# Designing a minibinder against a Labrys okinawensis response regulator

A binder at this site had to cover hydrophobic side chains while accommodating the charged groups scattered around them, which are costly to remove from water without a partner. The target was a two-component system response regulator from Labrys okinawensis, possibly a single domain of it, and the binder was a 91-residue helical miniprotein. The structures and binding effects described here, however plausible, were all predicted rather than measured.

Target sequence: MTSTQPLFVIAVIDDDRDVLGSLRFLLEAEDFKVRTYLSGAACLSQMASFAPDCFVIDYKMDEMDGLQLAQLLRERGQHGPVVLITGYPDDMIEHKAHRAGIQHVVLKPHIAESLVANVRAAIANKGFPNDIR

Starting binder: MNELIEKLEKLLRKAKEFDPEFAEEIEEAIQELEENPNDIKEVGKIVLELFFLAKYAEEKADEETQEEWEEIREEMKELLELMEERMRKKQ

Predicted structure:
Amino acid sequence: MTSTQPLFVIAVIDDDRDVLGSLRFLLEAEDFKVRTYLSGAACLSQMASFAPDCFVIDYKMDEMDGLQLAQLLRERGQHGPVVLITGYPDDMIEHKAHRAGIQHVVLKPHIAESLVANVRAAIANKGFPNDIR
Amino acid sequence: MNELIEKLEKLLRKAKEFDPEFAEEIEEAIQELEENPNDIKEVGKIVLELFFLAKYAEEKADEETQEEWEEIREEMKELLELMEERMRKKQ
């Protein structure tokens, strides 16, 4: 049995196309499958029949922030774990994320050092079945 | 690789004039690249980190430094494209 599990699918949402491309390469180099979305609206409209194993969401986006997107995803039945990316060293953002059920926050200056570890931790903590709501 | 470091050294000289903290991050990035010049994943991480630092700094820039940060962001965008092309060709 060479591998019985398909690659984990990571949804990445950021309104900067160059960031999306770079995050895709980073995650694909670690053997993830990646789907990218340039906006929260695009993510919400295209996600109906698809449940990624983890969401990587940029907090600051022009039309809606990443916490709003995470909430809307939950309301639409998407319960996969979320890793939030922020460039703001703001004590309140980690608190706000925790209140939203997001336990993984990655700060932008050091995103490449910690993103993959946080994605793996998020997937491992949720496992296959226990999607609490 | 020498091209990437040369571009970063130019960015370093610009940044020293108006943002010493970003300049320090570029110096650290150059050192890391010189220590691991053939690790394409690590190179990609380093360039991505600098891009995010520049993006964050641009968001906080005042009117006097906005044009300088915009120029740095555009140069970082070129570096990201170079890195992505190299990773694609590696595979």

The binder's third helix lay across target Val19, Ser22, Leu26 and Ile111, while its fourth reached target Asp18 and Phe25. Each variant was made from, and compared with, the best design so far, called the current lead.

## 1. Positions 45 and 55

With asparagine in place of Lys45 and leucine in place of Lys55, both in the binder's third helix, predicted affinity was about unchanged. Lys45 had grazed target Leu26 and Ala112, and Lys55 had rested against target Val19. The variant could not be placed reliably on the target, leaving its contacts unknown and the comparison uncertain. The starting design remained the current lead.

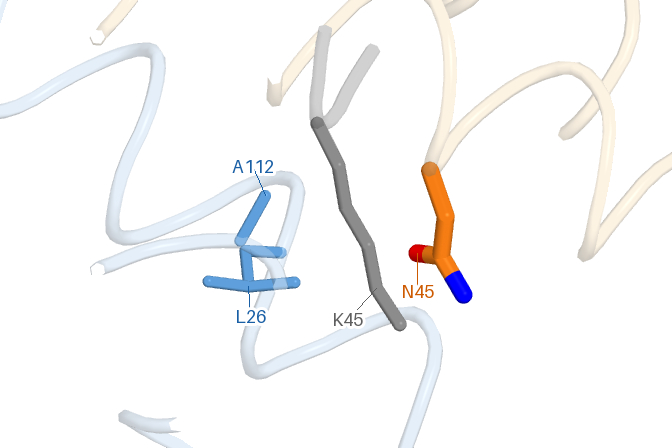
Asparagine in place of Lys45 near target Leu26 and Ala112, with the old side chain gray, the new one orange and target residues blue. Each close-up shows one of several predicted models, with close polar atoms joined by dashes; the description keeps to bonds found in a majority of the models.

## 2. Positions 48 and 82

Valine in place of Leu48 (third helix) and methionine in place of Leu82 (fourth helix) raised predicted affinity sharply. Valine kept leucine's contacts with target Ser22 and Leu26, while position 82 had no lasting target contact either way. Binder Glu49 gained a hydrogen bond to the backbone of target Ala112, and binder Phe52 reached target Pro109, although binder Glu74 neared the similarly charged target Asp18. The smaller valine may have let the helix settle better, but neither substitution was tested alone. Both were carried forward.

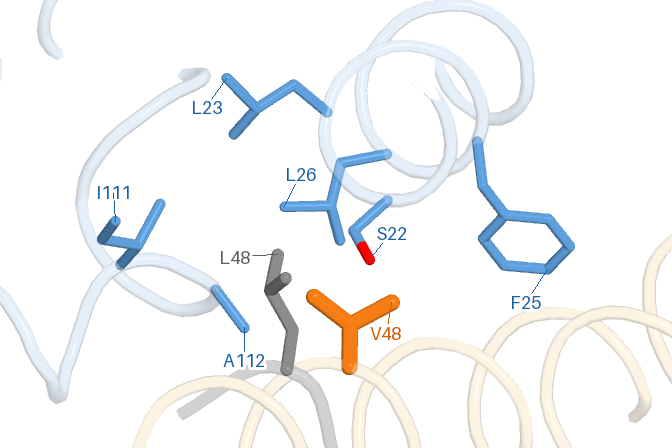
Valine in place of Leu48, with target Ser22, Leu23, Phe25, Leu26, Ile111 and Ala112.

## 3. Positions 51 and 87

The variant with proline in place of Phe51 (third helix) and phenylalanine in place of Met87 (fourth helix) was predicted to bind worse. Position 51 still met target Asp18, Val19 and Ser22, and position 87 still met target Phe25 and Ala29. However, binder Phe52 lost target Pro109, and binder Glu49 traded a hydrogen bond with target His110 for one with the backbone of target Ile111. Proline lacks a backbone NH and may have distorted the helix, though its effect was not isolated. Neither change was kept.

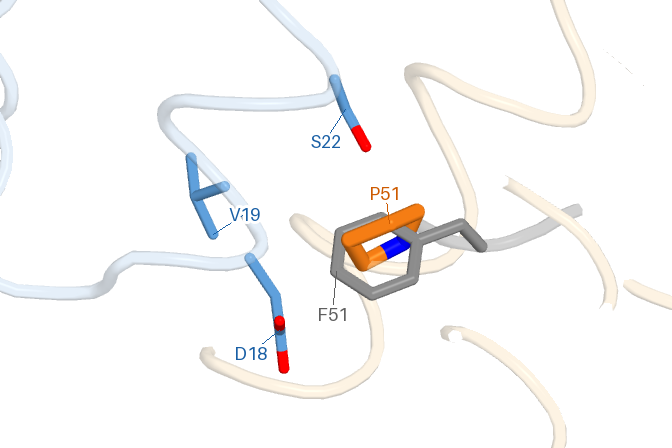
Proline in place of Phe51, with target Asp18, Val19 and Ser22.

## 4. Position 49

Arginine in place of Glu49, in the third helix, left predicted affinity roughly level. Glutamate had hydrogen-bonded to target His110 and the backbone of target Ala112, whereas arginine simply leaned against Ala112. Binder Arg73 also lost its salt bridge with target Asp18. The tolerance of a charge reversal suggested that those hydrogen bonds added little overall. The current lead kept glutamate.

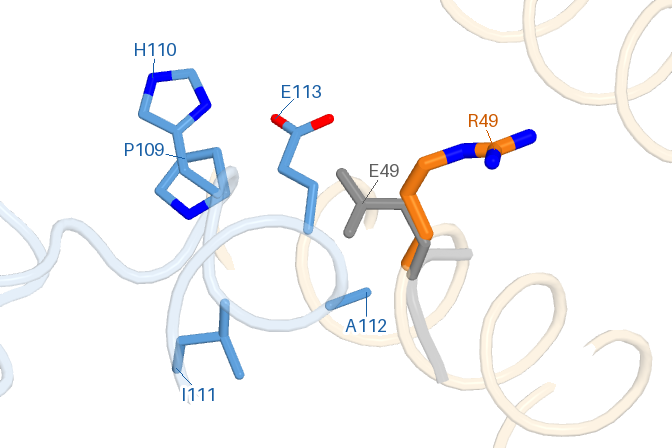
Arginine in place of Glu49, with target Pro109, His110, Ile111, Ala112 and Glu113.

## 5. Position 77

Predicted affinity increased with tyrosine in place of Lys77, in the fourth helix. Lysine had formed a salt bridge with target Asp18. Tyrosine gave that up but lay against both Asp18 and target Gly21. Glycine leaves the helix surface exposed, so a flat ring could plausibly cover it well. Binder Glu74 also ceased to crowd Asp18, though binder Glu84 neared target Glu28. This variant became the current lead.

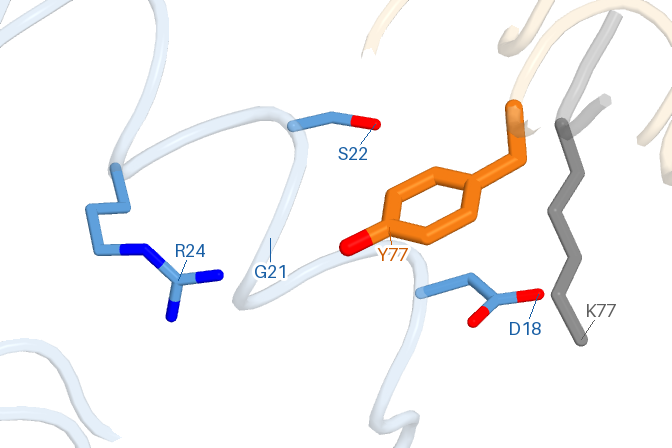
Tyrosine in place of Lys77, with target Asp18, Gly21, Ser22 and Arg24.

## 6. Positions 45 and 84

Isoleucine in place of Lys45 (third helix), together with leucine in place of Glu84 (fourth helix), lowered predicted affinity. Lys45 had formed a salt bridge with target Glu30, whereas isoleucine only brushed target Phe25, Leu26 and Ala112. Leucine kept Glu84's contact with Phe25 and removed the repulsion from target Glu28, but lost a salt bridge with target Arg24. The pair apparently surrendered charge pairing for little new packing, and was dropped.

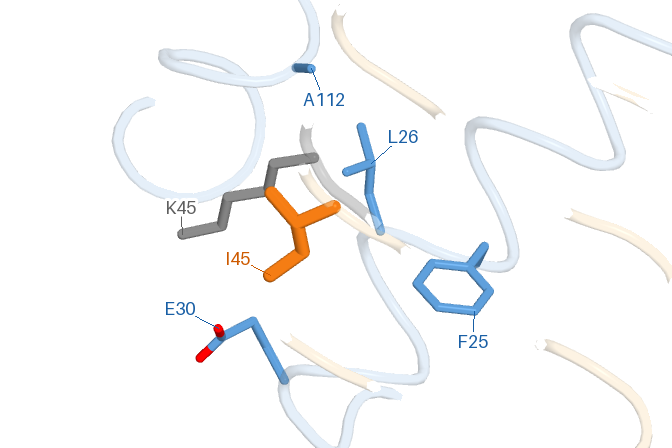
Isoleucine in place of Lys45, with target Phe25, Leu26, Glu30 and Ala112.

## 7. Positions 40 and 55

Given leucine in place of Ile40 and glutamate in place of Lys55, both in the third helix, the design was predicted to bind better. Position 40 only skimmed target Phe25 before and after. Lys55 had paired with target Asp16 and touched target Val19; glutamate paired instead with target Lys108, despite the negative Asp16 nearby. Binder Met83 and Met87 lost contact with target Phe25 and Ala29, respectively. Lys108 may have been the better charge partner, but the substitutions were not separated. Both entered the current lead.

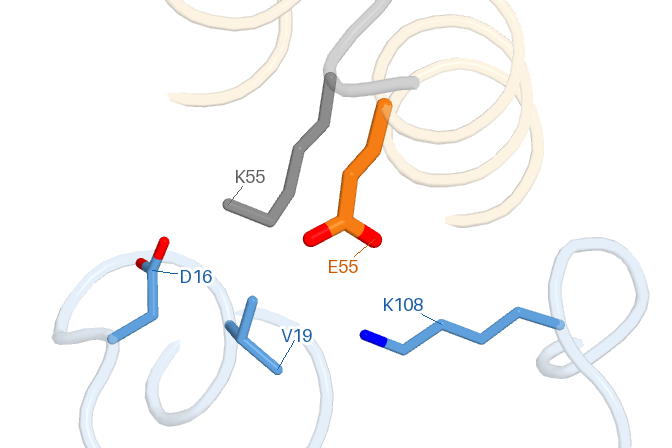
Glutamate in place of Lys55, with target Asp16, Val19 and Lys108.

## 8. Positions 41 and 80

Predicted affinity fell steeply with histidine in place of Lys41 (third helix) and proline in place of Leu80 (fourth helix). Lys41 had rested on target Ala29, and Leu80 on target Ser22 and Phe25. No dependable model of the new complex emerged. Proline could have both disrupted the helix and removed leucine's hydrophobic cover, although histidine may have contributed. Both were discarded.

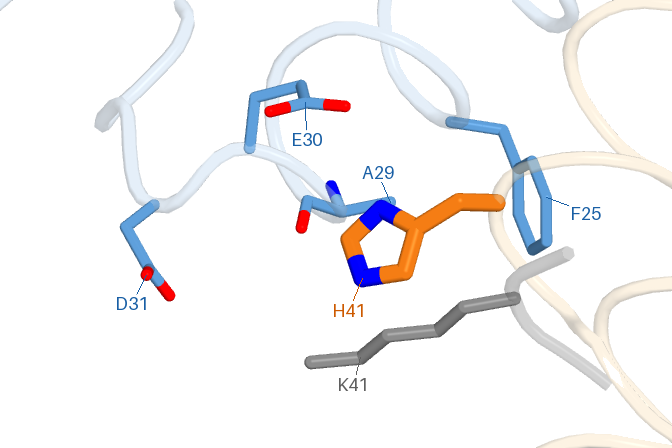
Histidine in place of Lys41, with target Phe25, Ala29, Glu30 and Asp31.

## 9. Positions 35, 60 and 74

Alanine in place of Glu35, asparagine in place of Lys60 and arginine in place of Glu74 made little difference to predicted affinity. These positions, in the binder's second, third and fourth helices respectively, had no persistent target contact before or after, which probably explained the indifference. The current lead stayed as it was.

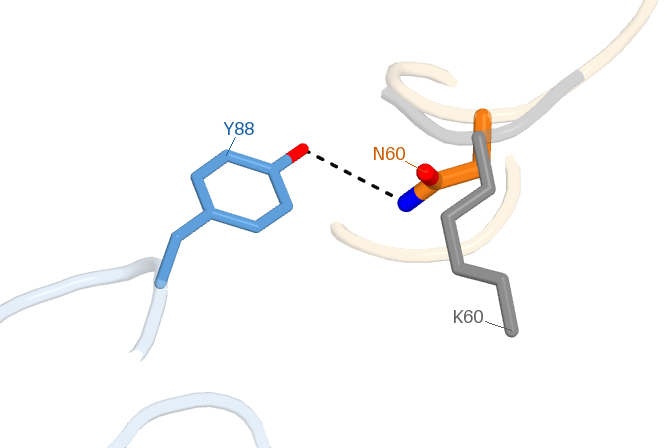
Asparagine in place of Lys60, with target Tyr88.

## 10. Positions 19 and 70

With serine in place of the binder's Asp19 (a loop) and lysine in place of its Glu70 (fourth helix), predicted affinity held about steady. Neither position engaged the target consistently in either form, so the more positive overall charge seemed to offer nothing by itself. The substitutions were not retained.

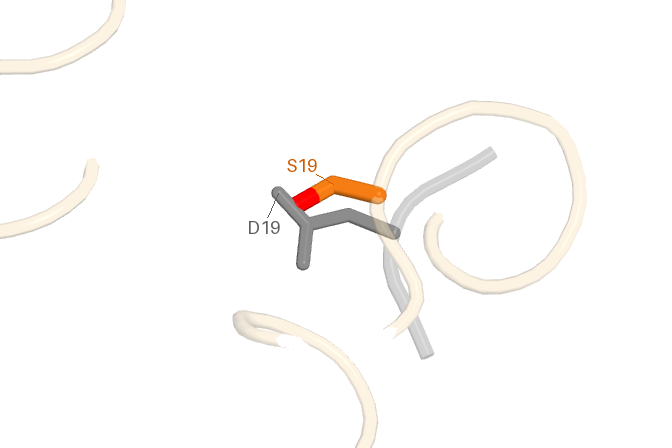
Serine in place of binder Asp19, with no target residue near enough to be drawn.

## 11. Position 73

Lysine in place of Arg73, in the fourth helix, decreased predicted affinity. Arginine had lightly touched target Asp18, while lysine lightly touched target Asp16. Arginine's broad guanidinium group may suit this acidic patch better, but such faint contacts did not really explain the loss. Arginine was kept.

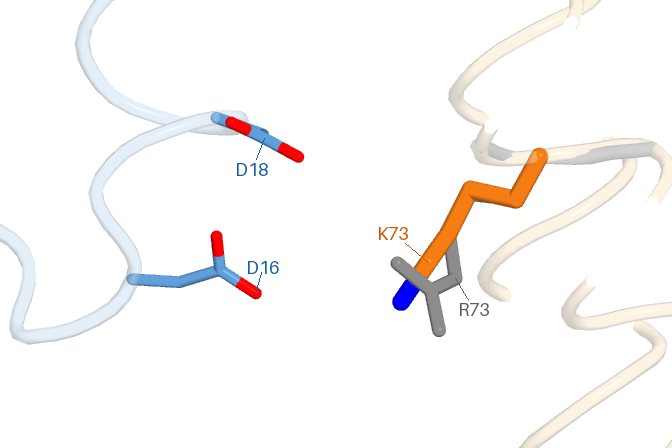
Lysine in place of Arg73, with target Asp16 and Asp18.

## 12. Positions 52 and 80

The variant carrying tyrosine in place of Phe52 (third helix) and tyrosine in place of Leu80 (fourth helix) was predicted to bind far worse. Phe52 had nestled among target Val19, Ser22, Leu23, Pro109 and Ile111, and Leu80 had met target Ser22 and Phe25. The new binding arrangement was too uncertain to interpret. A hydroxyl in the largely nonpolar pocket, extra bulk at position 80, or both could have been responsible. Neither was adopted.

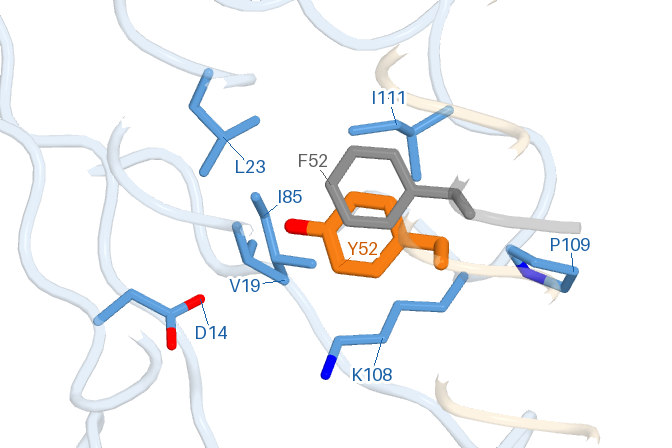
Tyrosine in place of Phe52, with target Asp14, Val19, Leu23, Ile85, Lys108, Pro109 and Ile111.

## 13. Positions 9, 74 and 83

Tyrosine in place of Glu9 (first helix), with arginine in place of Glu74 and valine in place of Met83 (both fourth helix), made predicted affinity rise. Positions 9 and 74 stayed out of regular contact, but valine met target Phe25, which methionine had no longer held. Binder Tyr56 gained contact with target Lys108, binder Arg73 paired with target Asp18, and binder Glu55 no longer crowded target Asp16. Valine's nonpolar contact was a plausible contributor, especially as Arg74 had appeared in neutral variant 9, but it was not isolated. All three were carried forward.

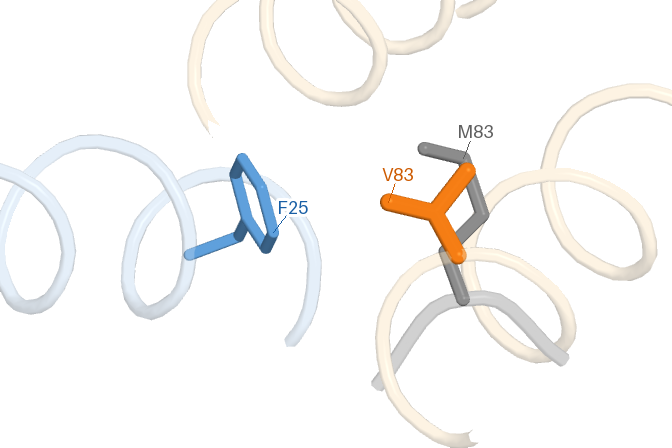
Valine in place of Met83, with target Phe25.

## 14. Positions 49, 52 and 56

Predicted affinity decreased greatly with aspartate in place of Glu49, tyrosine in place of Phe52 and histidine in place of Tyr56, all in the third helix. Aspartate kept contact with target Ala112 and added hydrogen bonds to the backbone there and at target Ile111. Tyr52 retained target Leu23 and Ile111 but exchanged target Val19 and Ser22 for Lys108 and Pro109. His56 kept target Pro109 but swapped Lys108 for Gly87. As in variant 12, suspicion fell on Tyr52, whose hydroxyl may have displaced the ring, though it was never tried alone. The current lead was unchanged.

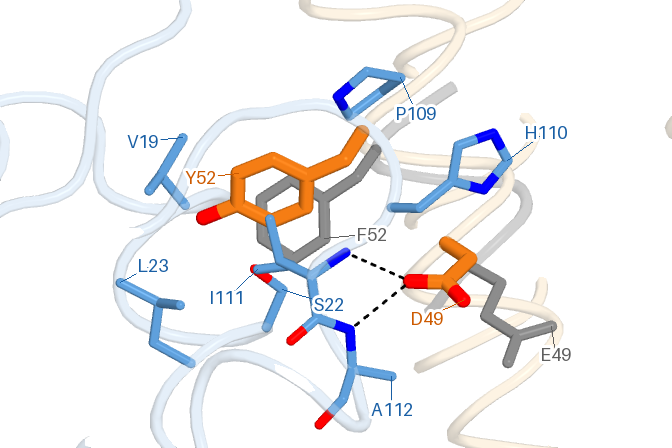
Tyrosine in place of Phe52 and aspartate in place of Glu49, with target Val19, Ser22, Leu23, Pro109, His110, Ile111 and Ala112.

## 15. Positions 59 and 60

With isoleucine in place of Glu59 and asparagine in place of Lys60, both in the third helix, the binder was predicted to bind worse. Isoleucine touched target Tyr88 but could not replace glutamate's salt bridge with target Lys108, a likely cost. Position 60 had no stable contact either way. Binder Tyr56 lost contact with Lys108 as binder Phe52 gained it. The pair was set aside.

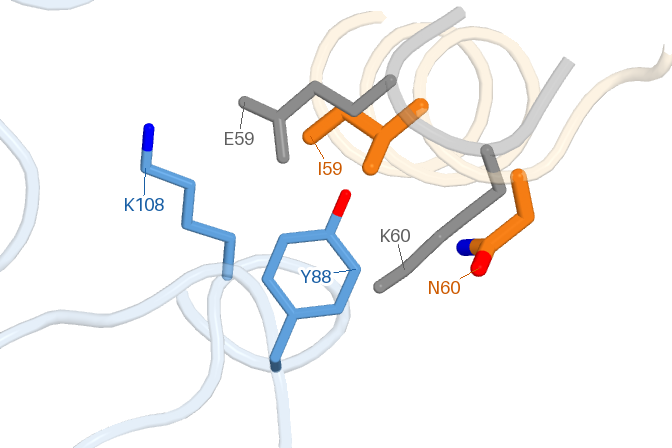
Isoleucine in place of Glu59 and asparagine in place of Lys60, with target Tyr88 and Lys108.

## 16. Position 59

Isoleucine in place of Glu59, alone, lowered predicted affinity. This third-helix position again traded its salt bridge with target Lys108 for contact with target Tyr88. Binder Tyr56 lost Lys108, and binder Arg73 lost its pairing with target Asp18. The substitution was thus costly without Asn60, suggesting that charge pairing mattered more here than nonpolar contact. Glutamate stayed.

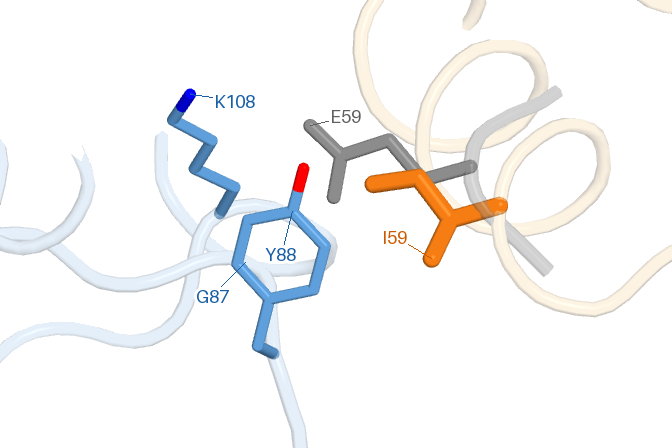
Isoleucine in place of Glu59, with target Gly87, Tyr88 and Lys108.

## The resulting design

Variant 13 was the best overall, with a confidently modelled interface and far higher predicted affinity than the starting binder. It had accumulated Tyr9, Leu40, Val48, Glu55, Arg74, Tyr77, Met82 and Val83.

Final binder: MNELIEKLYKLLRKAKEFDPEFAEEIEEAIQELEENPNDLKEVGKIVVELFFLAEYAEEKADEETQEEWEEIRREMYELLEMVEERMRKKQ

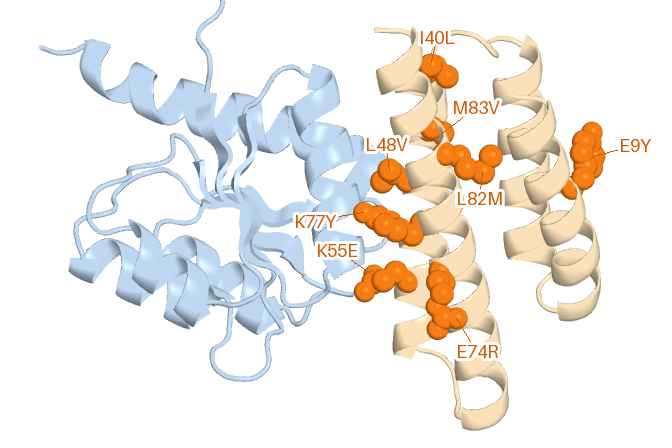
The final complex, with the target pale blue, the binder pale orange and side chains that differ from the start as orange spheres.

## What this target wants from a binder

The predictions favored a nonpolar center: binder Phe52 against target Val19, Leu23 and Ile111, with Phe51 alongside and compact Val48 over target Ser22 and Leu26. On the fourth helix, they favored aliphatic Leu80 and Val83 against target Phe25, and a flat tyrosine at position 77 over target Asp18 and Gly21.

At the edges, they favored matched charges: glutamates at binder positions 55 and 59 facing target Lys108, and arginine rather than lysine at 73 facing target Asp18. Tyr77, Glu59 and Arg73 had support from single substitutions, while the other preferences came from combined changes.

The predictions argued against proline within the contacting helices, tyrosine at binder positions 52 or 80, and replacing salt-bridging edge residues with aliphatic ones. Changes confined to positions outside the interface offered little.